A binder at this site had to cover a helix, a neighbouring strand and a loop, where nonpolar side chains lie among polar and charged ones. Burying the former is favorable, but the latter give up water only at a cost unless they find new partners. The target was a heavy-metal-associated domain-containing protein from Bacillales, possibly a single domain of it, and the binder was a 122-residue nanobody.

Target sequence: MEKKLIIEGMTCDGCATKVLKNLQSIEGVTGVTVSRETNSAVISGENEVSDEAIHESLADVKYNVVEIEDR

Starting nanobody: QVQLVESGGGLVQAGASLRLSCAASGSLVNSDNSVMGWYRQAPGKQRELVAAIEDRYGSPNYADSVKGRFTISRDRAKNMVYLQMNSLKPEDTAVYYCNFLYFGSDEVYASWGQGTQVTVSS

All structures and binding effects described here were predicted, and none was measured. Numbering runs sequentially along each chain, without an antibody scheme. Every mutation lay in the nanobody's CDR3 loop. The starting design, which could not be placed reliably on the target, served as the first lead.

## Glu107Val

The first mutant replaced Glu107, which had no assignable contacts, with a small branched hydrophobe. Predicted affinity was essentially unchanged. The binding position remained uncertain, and the starting design was kept.

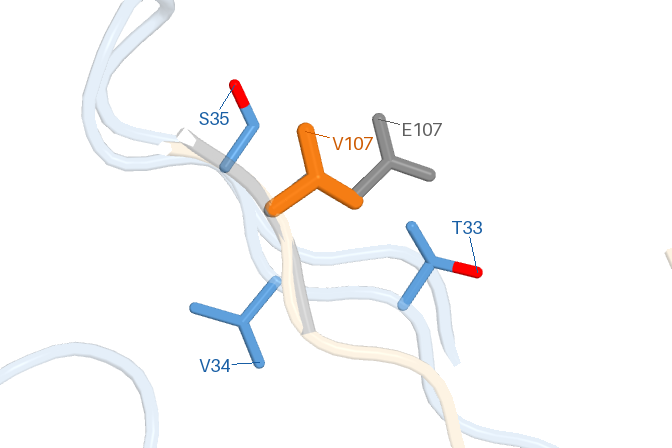
Glu107Val is shown with the old side chain in gray, the new one in orange, and target Thr33, Val34 and Ser35 in blue. Dashes in these pictures mark polar contacts in a single prediction; a bond that most other predictions lack is treated as absent in the text.

## Glu107Trp

The same unplaced glutamate became a large aromatic residue. Again, predicted affinity held level. Trp107 lay against target Ser35, but a small polar neighbour probably offered the ring little to bury.

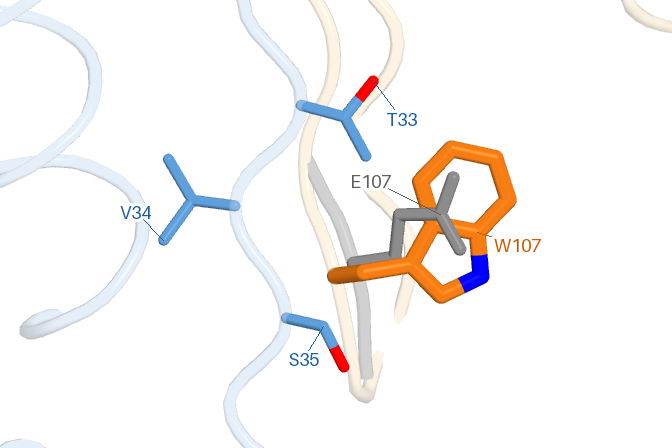
Glu107Trp is shown with target Thr33, Val34 and Ser35.

## Asp106Ile

Asp106, also without known partners, was exchanged for a nonpolar side chain. This left predicted affinity about where it was. Ile106 only grazed target Val34, Ser35, Arg36 and Glu37, and was not retained.

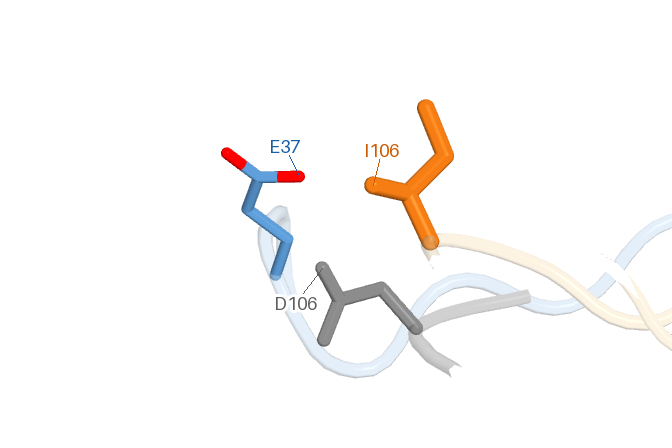
Asp106Ile is shown with target Glu37.

## Phe103Ser and Asp106His

This mutant removed an aromatic ring at 103 and the acid at 106, neither with established contacts. No real shift in predicted affinity followed. The complex stayed ill-defined, revealing little about either position.

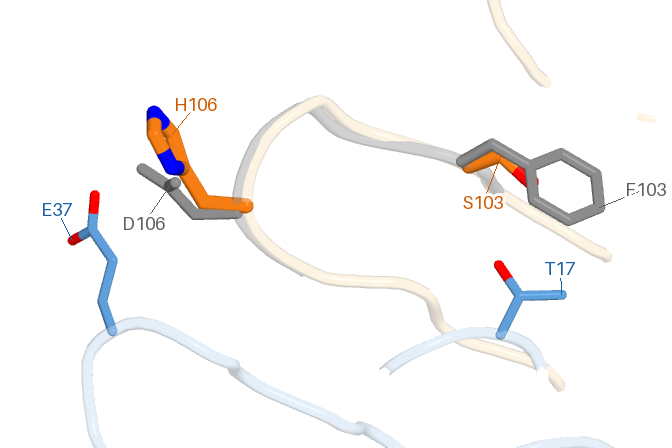
Asp106His and Phe103Ser are shown with target Thr17 and Glu37.

## Asp106Arg

Here the unplaced aspartate gave way to a long, positive side chain. Predicted affinity rose, and the mutant became the current lead. Arg106 formed a salt bridge with target Glu37. Since isoleucine had removed the acid without benefit, the gain probably came from supplying a complementary charge.

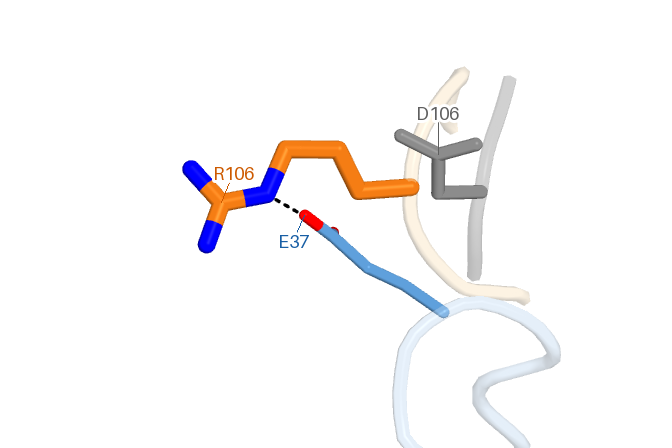
Asp106Arg is shown with target Glu37.

## Arg106Asn

Arg106, the partner of target Glu37, was changed to a shorter, neutral amide. Predicted affinity fell, and the binding position became uncertain again. Asparagine can hydrogen-bond but lacks arginine's charge and reach, which likely explained the loss. Arg106 stayed.

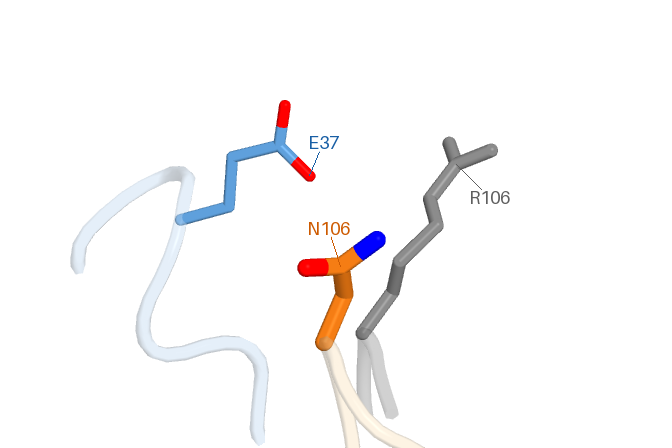
Arg106Asn is shown with target Glu37.

## Val108Ile and Ser111Asp

In the current lead, Val108 nestled against target Ala16, Leu20 and Val34 and shared a backbone hydrogen bond with Val34. Ser111 hydrogen-bonded to the backbone of target Thr30. With both mutated, predicted affinity fell sharply and no reliable complex emerged. Isoleucine may have fitted poorly, or aspartate may have put a charge beside a backbone carbonyl, but the two effects could not be separated.

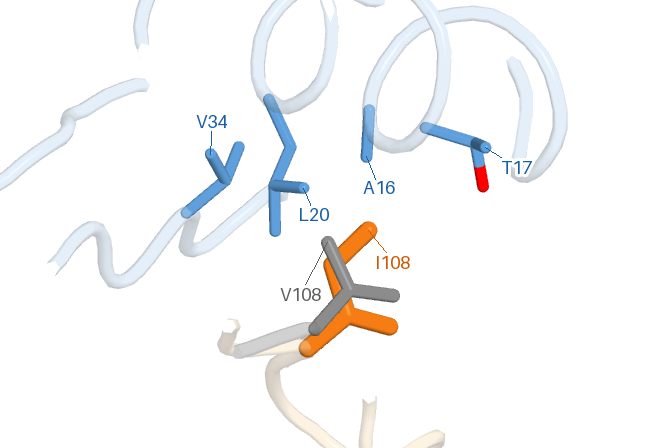
Val108Ile is shown with target Ala16, Thr17, Leu20 and Val34.

## Leu101Met and Val108Phe

Leu101 only brushed target Leu20 and Gln24, while Val108 occupied the patch formed by target Ala16, Leu20 and Val34. The paired mutations raised predicted affinity and became part of the current lead.

Met101 rested on target Lys21. Phe108 covered target Asp13, Ala16, Thr17 and Leu20 and kept the backbone bond to Val34. Elsewhere in the binder, Asn99 gained a hydrogen bond to target Gln24, Phe103 met target Thr17 and Ala110 met target Gln24, while Ser111 lost its bond to target Thr30. Fuller coverage of the helix plausibly helped, though neither mutation could be credited alone.

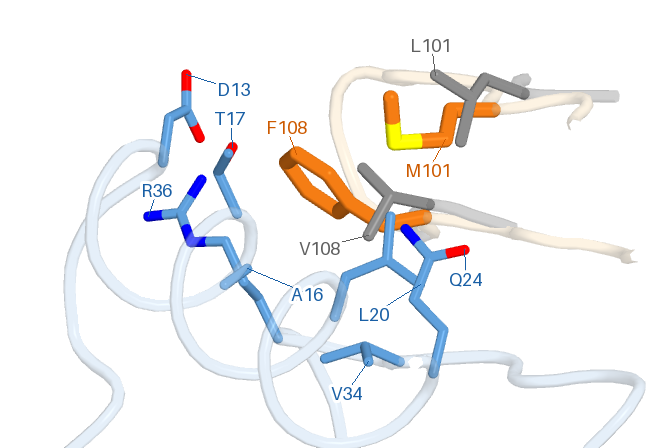
Val108Phe and Leu101Met are shown with target residues including Ala16, Thr17, Leu20 and Gln24.

## Met101His

Met101, lying against target Lys21, was replaced by a polar ring. A steep fall in predicted affinity resulted, and the binder could no longer be placed with confidence. Histidine probably suited this spot less well than the aliphatic leucine and methionine had, so Met101 remained.

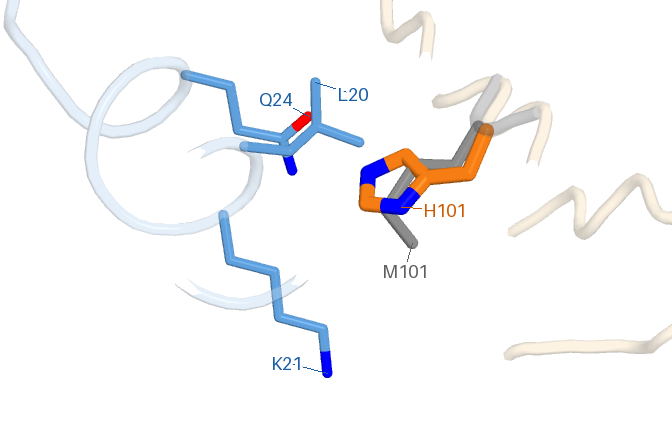
Met101His is shown with target Leu20, Lys21 and Gln24.

## Phe108Leu

Phe108, spread across target Asp13, Ala16, Thr17 and Leu20, was trimmed to leucine. Predicted affinity rose, making this mutant the current lead. Leu108 left Asp13 and reached target Arg36 while keeping the other helix contacts and the backbone bond to Val34. Arg106 now also packed against target Glu37. The smaller hydrophobe may have let CDR3 settle closer to the target loop.

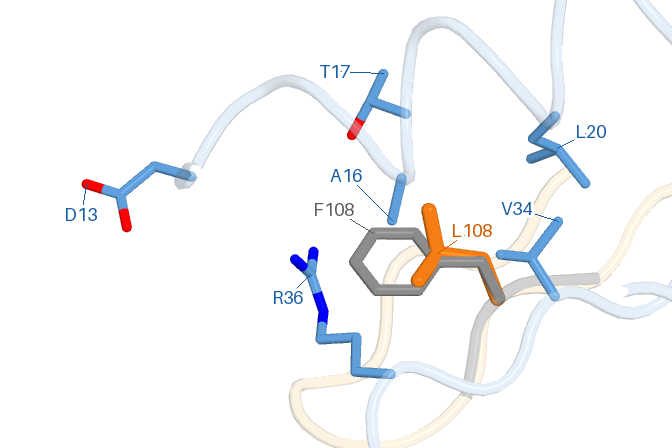
Phe108Leu is shown with target residues including Asp13, Ala16, Leu20 and Arg36.

## Arg106Lys and Leu108Met

Arg106 held target Glu37 by charge and packing and made a backbone bond to target Arg36. Leu108 touched Arg36 and the helix. Although both replacements were conservative, predicted affinity fell, and the current lead stood. The salt bridge and backbone bonds survived, but Lys106 no longer packed on Glu37 and Met108 missed Arg36. Shape therefore seemed to matter beyond charge and hydrophobicity, at one position or both.

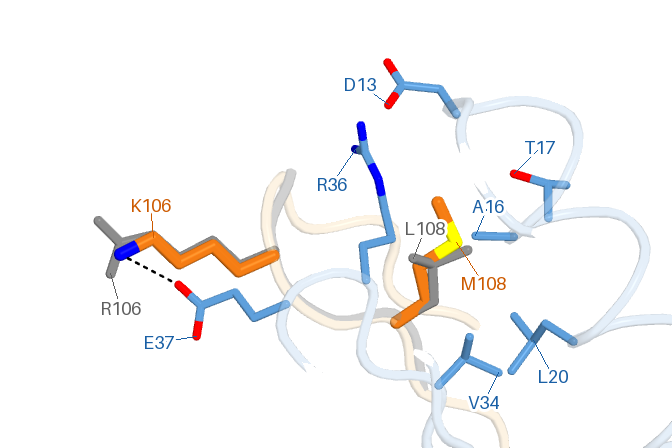
Leu108Met and Arg106Lys are shown with target residues including Leu20, Val34, Arg36 and Glu37.

## Ser105His

Ser105, whose backbone hydrogen-bonded to target Arg36, was enlarged to histidine. Predicted affinity hardly moved. His105 made the same bond, suggesting that the side chain mattered little, and serine was kept.

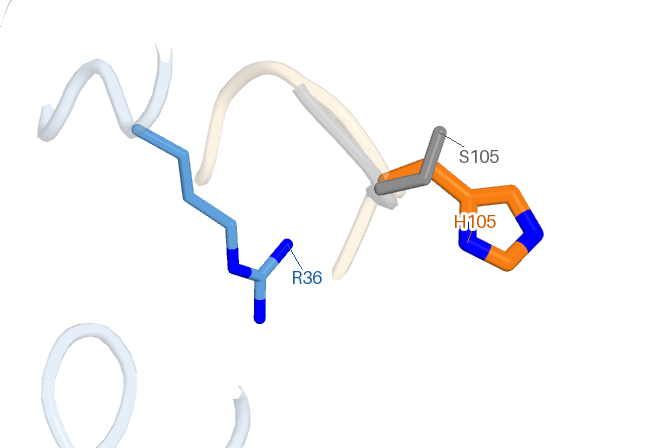
Ser105His is shown with target Arg36.

## Ala110Thr

Ala110 sat against target Leu20 and Gln24 and paired its backbone with target Val32. Threonine produced no clear change in predicted affinity and was not adopted. It kept those contacts, added packing on Val32 and a hydrogen bond to Gln24, and brought Met101 more firmly onto target Lys21. The contacts did not explain the lack of gain.

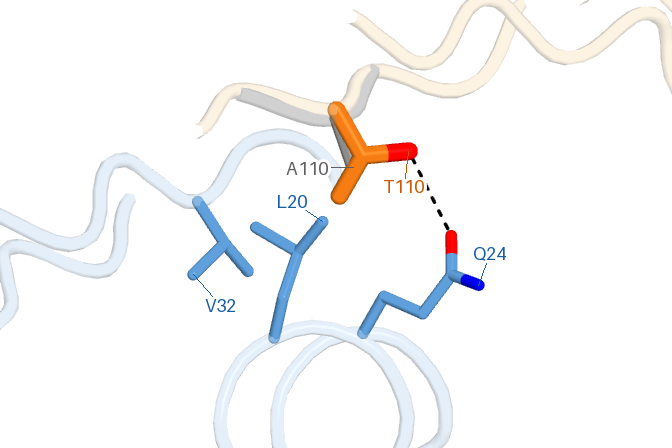
Ala110Thr is shown with target Leu20, Gln24 and Val32.

## Gly104Met

Gly104 hydrogen-bonded to target Arg36 through its backbone. When it was given a methionine side chain, predicted affinity fell markedly and no dependable binding position remained. Glycine permits backbone angles that other residues resist, and the loop may have needed that freedom.

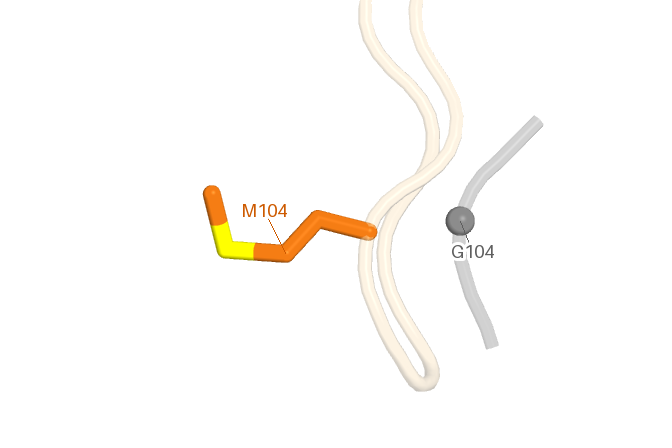
Gly104Met is shown with no target residue near enough to be drawn.

## Leu108Tyr and Ala110Phe

Aromatic rings replaced Leu108 and Ala110, which both touched target Leu20 and made backbone bonds to target Val34 and Val32, respectively. Predicted affinity fell far below that of the current lead, and the complex lost definition. The rings may have crowded the helix and disrupted strand pairing, though either mutation could have been responsible.

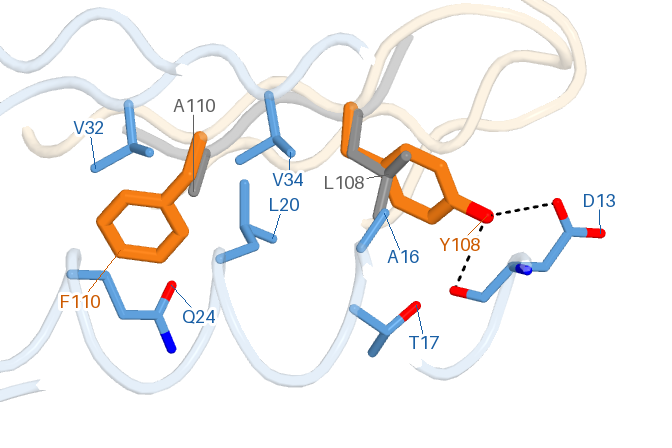
Leu108Tyr and Ala110Phe are shown with target residues including Leu20, Gln24, Val32 and Val34.

## Ser105Pro

Ser105, with its backbone bond to target Arg36, was changed to proline. Predicted affinity stayed about the same, and serine remained. The bond persisted although proline has no amide hydrogen, which pointed to the carbonyl as the group involved.

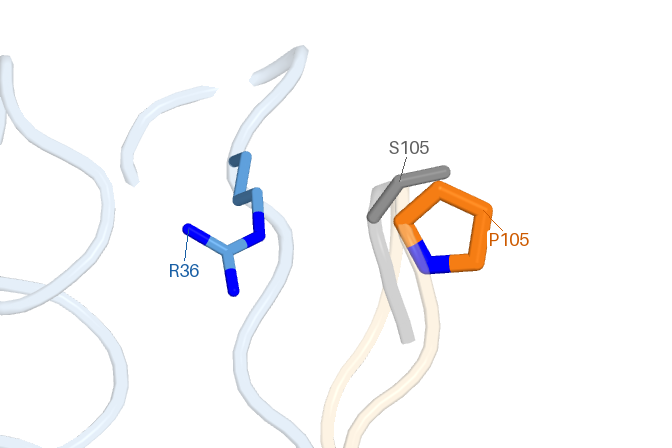
Ser105Pro is shown with target Arg36.

## Met101Leu and Glu107Met

By now Met101 only skimmed target Lys21 and Gln24, and Glu107 lay against target Thr33. Mutating both made no appreciable difference to predicted affinity, so neither change was kept. Leu101 lightly touched target Leu20 and Gln24, and Met107 grazed target Thr33 and Val34. This hinted, without proof, that the earlier gain from Leu101Met and Val108Phe owed more to position 108.

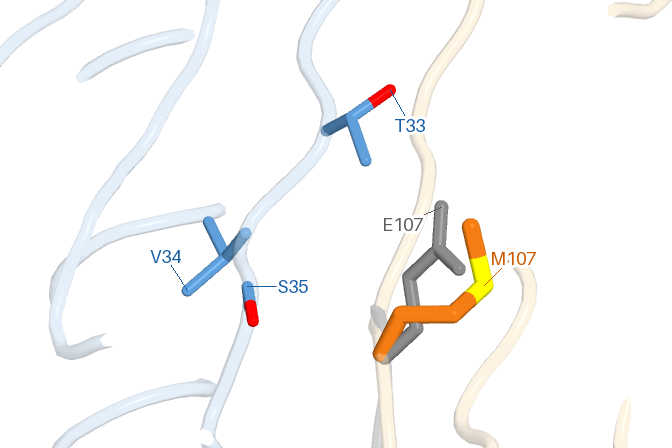
Glu107Met is shown with target Thr33, Val34 and Ser35.

## What the target asked of a binder

The best design was the Phe108Leu mutant, which differed from the start by Leu101Met, Asp106Arg and Val108Leu. Its predicted affinity was far higher, and its interface was confidently modelled.

Final nanobody: QVQLVESGGGLVQAGASLRLSCAASGSLVNSDNSVMGWYRQAPGKQRELVAAIEDRYGSPNYADSVKGRFTISRDRAKNMVYLQMNSLKPEDTAVYYCNFMYFGSRELYASWGQGTQVTVSS

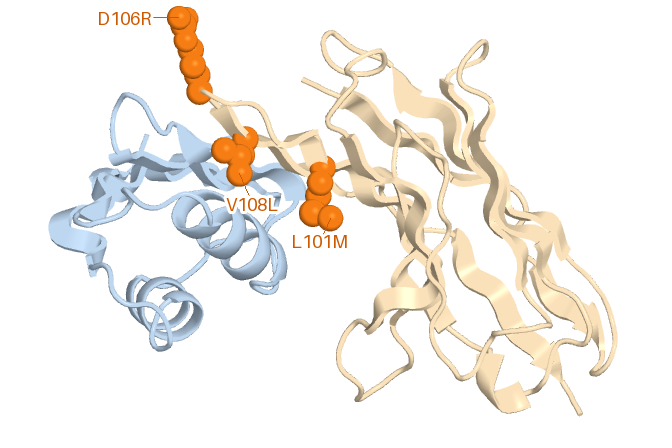
The whole final complex is shown with the target in pale blue, the binder in pale orange and the side chains that differ from the start as orange spheres.

The predictions favored a binder running along the target's strand and loop, with backbone bonds from Arg106, Leu108, Ala110 and framework Trp112 to target Arg36, Val34, Val32 and Thr30, respectively. Among side chains, they favored arginine at 106 to pair with target Glu37, and leucine at 108 to cover target Ala16, Thr17 and Leu20. Binder Phe103 added packing on the helix, and Asn99 and Trp112 hydrogen-bonded to target Gln24, though these roles were not tested separately.

The models also preferred glycine at 104, methionine or leucine at 101, and a small residue at 110, while 105 and 107 were tolerant. They argued against losing the positive charge at 106, placing histidine at 101 or adding bulk at 104. The combinations Ile108 with Asp111, Lys106 with Met108, and Tyr108 with Phe110 were also predicted to weaken binding.